A nanobody against a DUF6634 family protein

How can a nanobody cover greasy side chains without stranding the charged and polar groups beside them? That is the problem at this site on a DUF6634 family protein from Rhodobacterales, where hydrophobic strands lie among polar loops. All structures here, and every gain, loss or tie, are computed estimates rather than measurements.

Target: MTSRSFELGISGPTSDDLKNAPTISPWIAIRDPEYGGAILVGMQTGHPTLRGPLISTSRLCGIDASRTWARTVSRWYRLNDPATADNLTERLGRKAAGLRARALEFSELQALIAEDLVREGLKDV

Starting nanobody: EVQLVESGGGLVQAGGSLRLSCAASGSLLSNAYLRWYRQAPGKQRELVASIDGDDPRKYVDSVKGRFTISRDNAENTLYLQMNSLKPEDTAVYYCWDPLFIIGGGDYWGQGTQVTVSS

This is the structural model for those sequences.
Amino acid sequence: MTSRSFELGISGPTSDDLKNAPTISPWIAIRDPEYGGAILVGMQTGHPTLRGPLISTSRLCGIDASRTWARTVSRWYRLNDPATADNLTERLGRKAAGLRARALEFSELQALIAEDLVREGLKDV
Amino acid sequence: EVQLVESGGGLVQAGGSLRLSCAASGSLLSNAYLRWYRQAPGKQRELVASIDGDDPRKYVDSVKGRFTISRDNAENTLYLQMNSLKPEDTAVYYCWDPLFIIGGGDYWGQGTQVTVSS
């Protein structure tokens, strides 16, 4: 985890950052089952190297209060259409019993990111 | 049910090389944030390397410069190239895709054994 990505999540993107960013729609946030932070799962468009629509991201470092963008360890994403675990499972065409167990409400997601900011020494802002 | 299948392990002398492969039976690997883990006897499973799309993101310090994670999107296969192997690299190696756990619960594949002799 780099402090730079968390700093970027605090300051947020420029218009140019979002112009070139891939979009995830629909999306859901879940707990990473191995590390305790959060990731996004959903359907992407515009990713520079990935071919298919399905995505699971690296760890979330910041998310817009109005849920229009996210910053992960690696990049910016634009966000549309949040989903529930059930809605995403239906769209994926896979059984996803683990999505319901790991899905984060938005306030929980924000709290997890805040905890990570404390660990990164960026809390108190 | 979908299974992650690791292959390419074996017995190799110190200083040697192996290339591990990971594929999903009956499905595609997720398009982002895949990982390799390893577990030595009596130890906890540890992250070895991670990749986001085609961009390697993390290596555990003990393997930096020696291991390379990569992905072949045409073959939908995740790789771990292991060079300059040391006896402390001996472990069962697992690939991991968060979407397979989401879709099937807490499932690890059988892994592939890597044994490095002195």

Numbering runs sequentially along each chain, without an antibody scheme. Mutations are always in the binder, and each mutant is compared with the reference, the best design so far.

The starting binder has no reliable pose, so its CDR2 aspartates D52 and D54 have no assignable partners. Weaker or stronger: the binder with D52H+D54Y?

Prediction: weaker. Trading two acids for rings leaves the pose unresolved, so no contacts explain the decline.

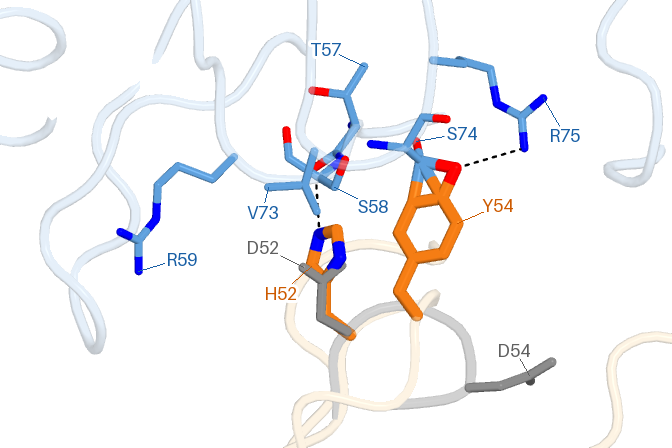
D52H+D54Y near target S58, S74 and R75, the old binder overlaid on the new pose, with old side chains gray, new ones orange and target residues blue. In every panel, a dashed line is a polar contact in that particular model; the description keeps to bonds found in a majority of the models.

Binder I102, in CDR3, likewise has no established partner. Is binding preserved in the D54K+I102T mutant?

Prediction: no, it is reduced. One charge is reversed and one side chain turns polar, but the placement is still too uncertain to say which matters.

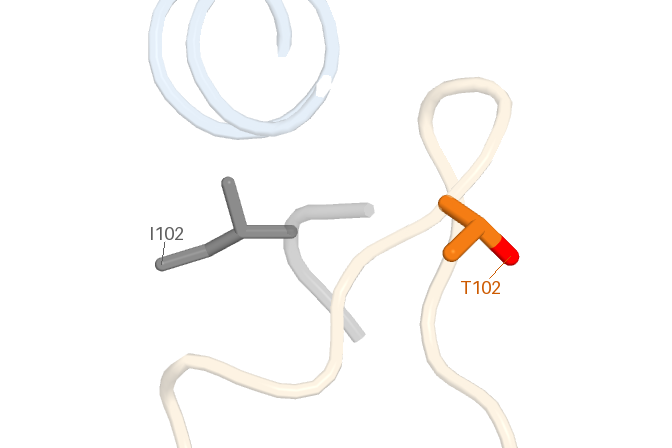
I102T, with no target residue close enough to draw.

Next to I102 sits I101, also unplaced. Is binding lost with I101W+I102A?

Prediction: no, it is gained, and this mutant becomes the reference. A credible pose appears, with W101 against target I30, P33 and R102. Binder A102 rests on target L99, and its backbone hydrogen-bonds to that residue's backbone and to target R102. A broad ring followed by a small residue plausibly fills the surface while letting the main chain approach, though neither is tested alone.

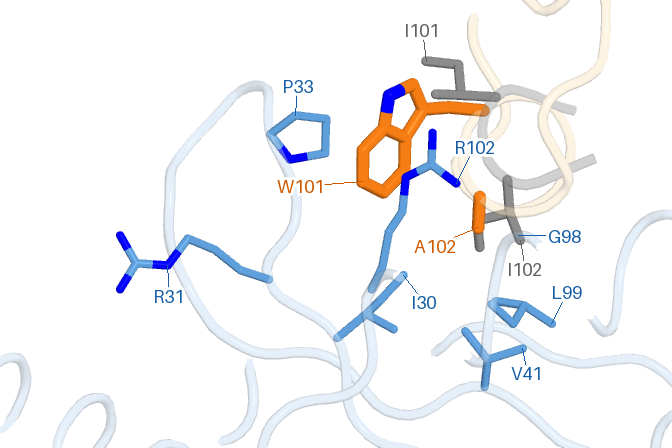
I101W+I102A among target I30, P33, L99 and R102.

Binder A32, in CDR1, grazes target S56, while P98, in CDR3, lies against target I39 and S56. What does A32I+P98E do to binding strength?

Prediction: it decreases. The pose becomes uncertain, perhaps because glutamate brings a charge against an isoleucine, or because position 32 lacks room.

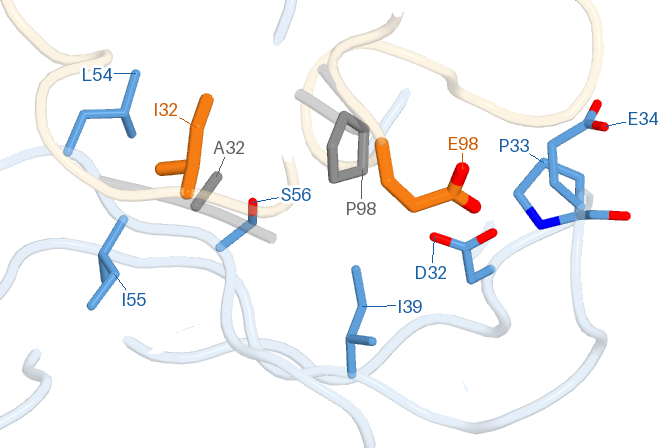
A32I+P98E overlaid on the reference pose near target I39 and S56.

Binder S30, in CDR1, brushes target L54 and S56, and binder L99, in CDR3, also contacts target L54. How does S30R+L99Y affect the thermodynamic favourability of binding?

Prediction: it goes down. No dependable pose remains. Either larger side chain might crowd the target strand.

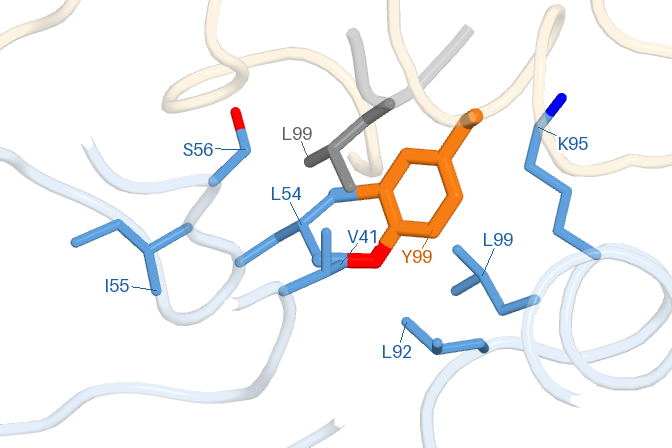
L99Y near target V41, L54 and I55.

Binder L99 leans on target L54, and A102 holds onto target L99 and R102. After L99W+A102L, does the binder attach better than before?

Prediction: no, it attaches less well. The model cannot settle on a placement. Both mutations add hydrophobic bulk, which suggests that fit matters more here than greasiness.

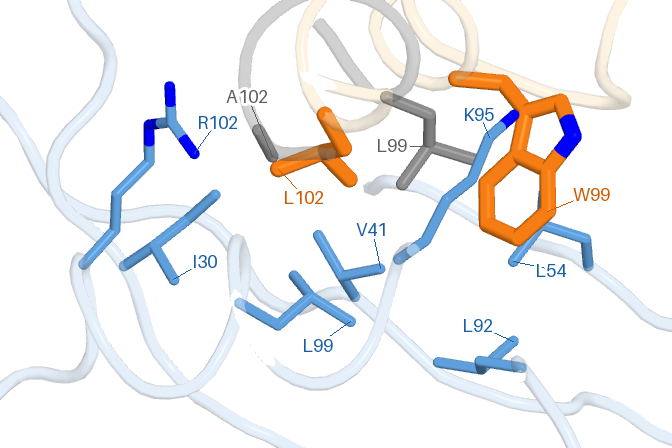
L99W+A102L near target L54, L99 and R102.

In CDR2, G53 has no lasting contact, while D54 forms a salt bridge with target R75. Weaker or stronger: the binder with G53P+D54R?

Prediction: much weaker, with no trustworthy pose. Arginine would face another positive charge, and proline may forbid a backbone shape that glycine allows.

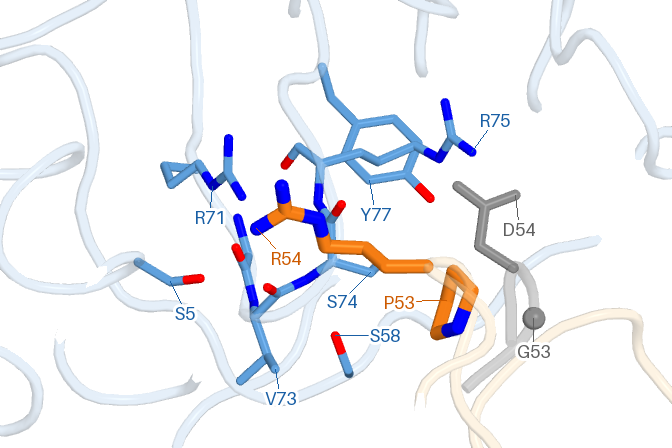
G53P+D54R overlaid on the reference pose near target S74 and R75.

Binder R35, in CDR1, pairs with target D32 and touches target Y35, while D54 pairs with target R75. Is binding preserved in the R35N+D54W mutant?

Prediction: no, it is greatly reduced. The pose is no longer defined. Removing both salt bridges is the likely cause, though their shares cannot be separated.

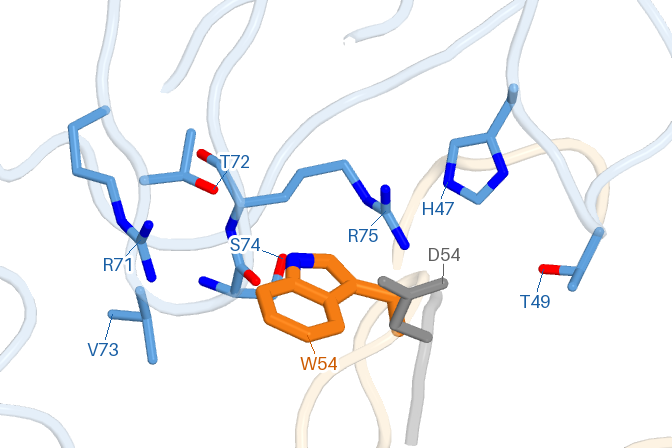
D54W overlaid on the reference pose near target H47, S74 and R75.

Binder P98 covers target I39 and S56, and binder L99 meets target L54. Is binding lost with P98K+L99G?

Prediction: yes, binding declines, and the placement is again unclear. Lysine probably suits this greasy patch no better than glutamate, and glycine has no side chain to cover the target's leucine.

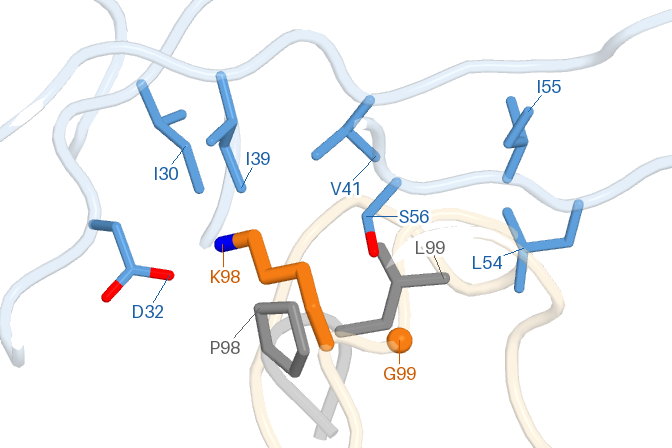
P98K+L99G overlaid on the reference pose near target I39, L54 and S56.

Binder Y33, in CDR1, rests against target Y35 and S58, and P98 against target I39 and S56. What is the impact of Y33W+P98L on binding strength?

Prediction: it increases, and both mutations join the reference. The pose shifts. W33 lies on target D32 and I39, its backbone hydrogen-bonding to target S56, and L98 reaches target I30. Framework residues Y37 and L47 engage target E34, while binder D52 gives up hydrogen bonds to target S58 and S74. Better coverage of the isoleucines may drive the gain, but the rearrangement blurs the credit.

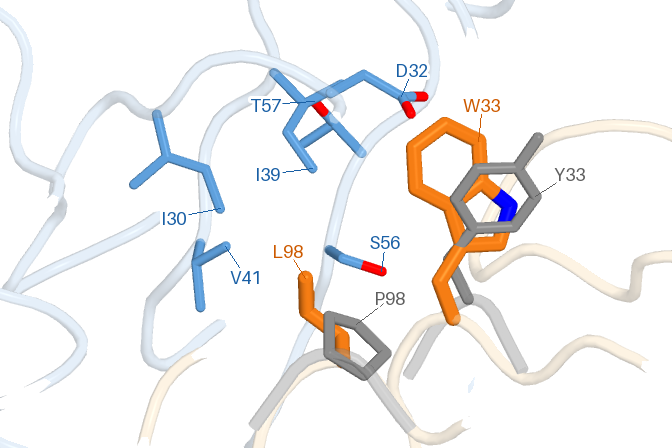
Y33W+P98L near target I30, D32, I39 and S56, the old binder overlaid on the new pose.

In CDR3, W96 now sits on target P33, and L98 on target I30. How does W96L+L98R affect the favourability of binding?

Prediction: it goes down sharply, leaving no reliable pose. All three charged residues tried at position 98 accompany losses, consistent with a hydrophobic site, although each comes with a second mutation.

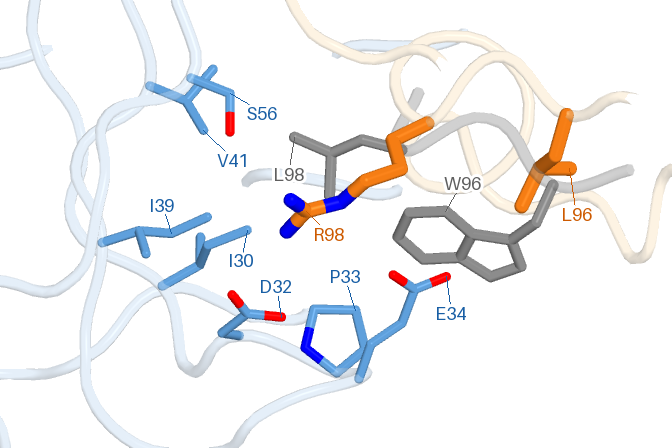
W96L+L98R near target I30, P33 and I39.

Binder G53 skims target H47 and S56, while A102 contacts target L99 and hydrogen-bonds through its backbone to target R102. Does the binder attach better after G53L+A102Q?

Prediction: no, it attaches far less well. L53 does find target L50 and I55, but Q102 keeps no stable contact. Binder W33 loses its hydrogen bond to target S56, and D54 loses target T57 and T72. The new hydrophobic contacts apparently cannot repay these losses.

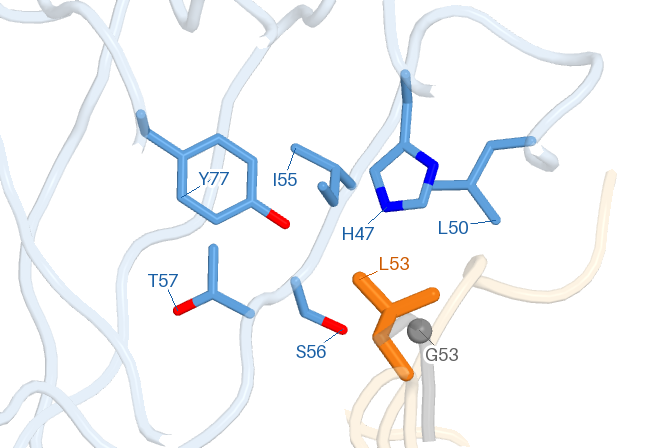
G53L near target L50, I55 and S56.

Binder R35 bridges to target D32 and touches target E34, and G103, in CDR3, only grazes target G98. Weaker or stronger: the binder with R35W+G103P?

Prediction: much weaker, and the pose is uncertain. Tryptophan cannot balance the acidic loop's charge, and proline may distort CDR3. Both replacements of R35 accompany large losses, which points toward its salt bridge.

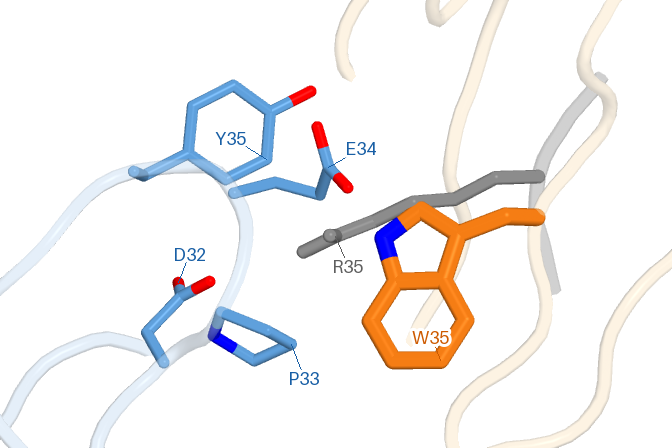
R35W beside target D32, E34 and Y35.

Binder W96 covers target P33, while G104, in CDR3, lightly touches target R102. Is binding preserved in the W96L+G104P mutant?

Prediction: no, it is greatly reduced, with no convincing placement. W96L now features in two large losses, suggesting that the target's proline prefers an aromatic face, though G104P could also strain the loop.

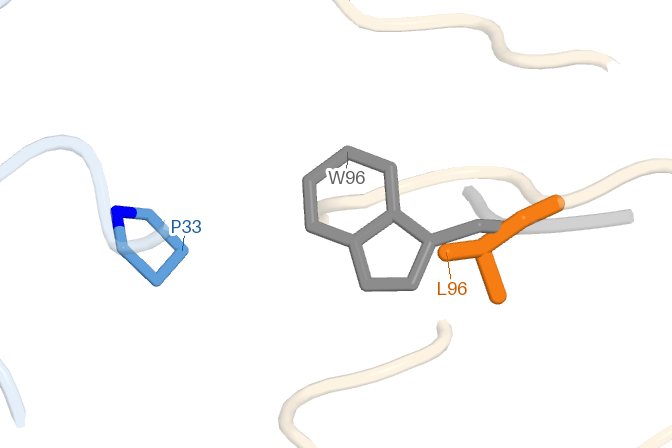
W96L beside target P33.

Binder A32 just reaches target S56, and G53 brushes target H47 and S56. Is binding lost with A32S+G53N?

Prediction: no, it is gained by a wide margin, making this the reference. S32 still only grazes target S56, but N53 rests on target L50 and hydrogen-bonds to the backbone of target S56. Binder D54 trades target T57 and S58 for a hydrogen bond to target H47, and binder L99 adds target V41 and I55. Asparagine looks the likelier contributor, offering a polar bond that leucine cannot, but it is not tested alone.

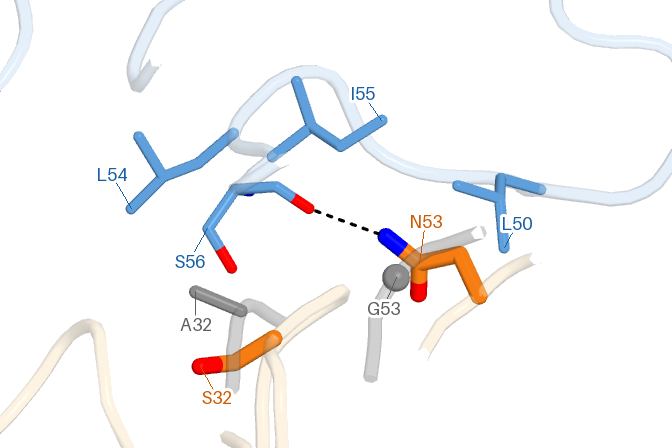
A32S+G53N near target L50, I55 and S56.

Binder P56, in CDR2, has no persistent partner, and G104 skims target G98 and R102. What does P56L+G104A do to binding strength?

Prediction: it is essentially unaffected, and the reference stays. L56 touches target M1, A104 makes no lasting contact, and binder S32 and N53 add hydrogen bonds to target S56 and S58, respectively. These extra contacts do not explain the tie.

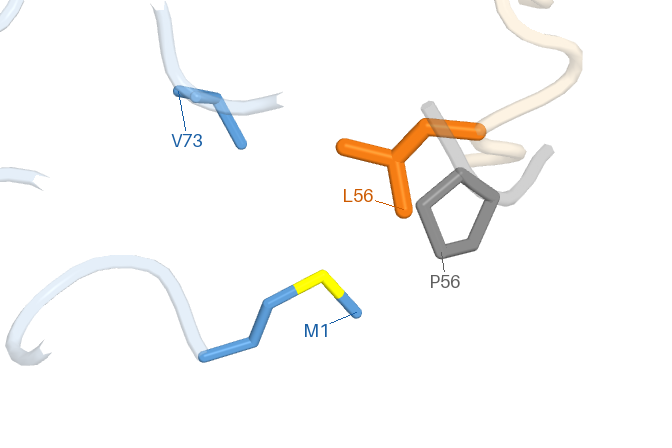
P56L near target M1 and V73.

The best design therefore carries A32S+Y33W+G53N+P98L+I101W+I102A. It has a confidently modelled interface and is predicted to bind far better than the start.

Final nanobody: EVQLVESGGGLVQAGGSLRLSCAASGSLLSNSWLRWYRQAPGKQRELVASIDNDDPRKYVDSVKGRFTISRDNAENTLYLQMNSLKPEDTAVYYCWDLLFWAGGGDYWGQGTQVTVSS

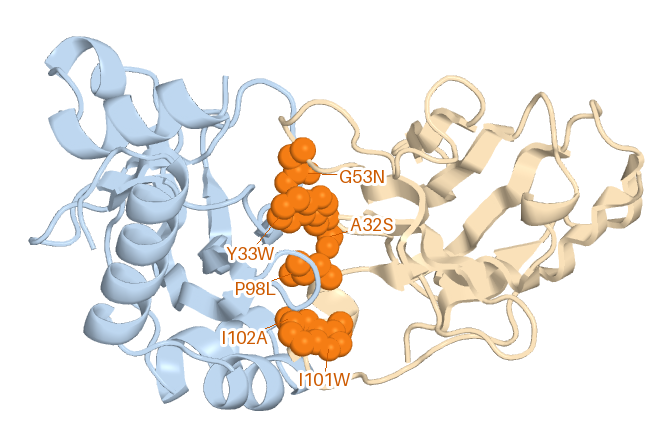
The whole final complex, target pale blue and binder pale orange, with side chains that differ from the start as orange spheres.

So what does this target want? The predictions favor leucines at binder 98 and 99 over the strands bearing target I39, V41, L54 and I55. They favor tryptophans at binder 33, on target D32, Y35 and I39, and at 96 and 101, on target P33. Around these, binder R35 pairs with target D32, binder D54 with target R75, and binder Y37 hydrogen-bonds to target E34. Binder N31 and N53 supply amides for the target's exposed backbone between R51 and S56, and a small residue at binder 102 lets the main chain meet the helix at target L99.

Since every mutation is tested in a pair, the cautions are inferences. The predictions disfavor charge at binder 98, aromatics or glycine at 99, bulk at 102, leucine in place of W96, prolines at 53, 103 and 104, and giving up either salt bridge.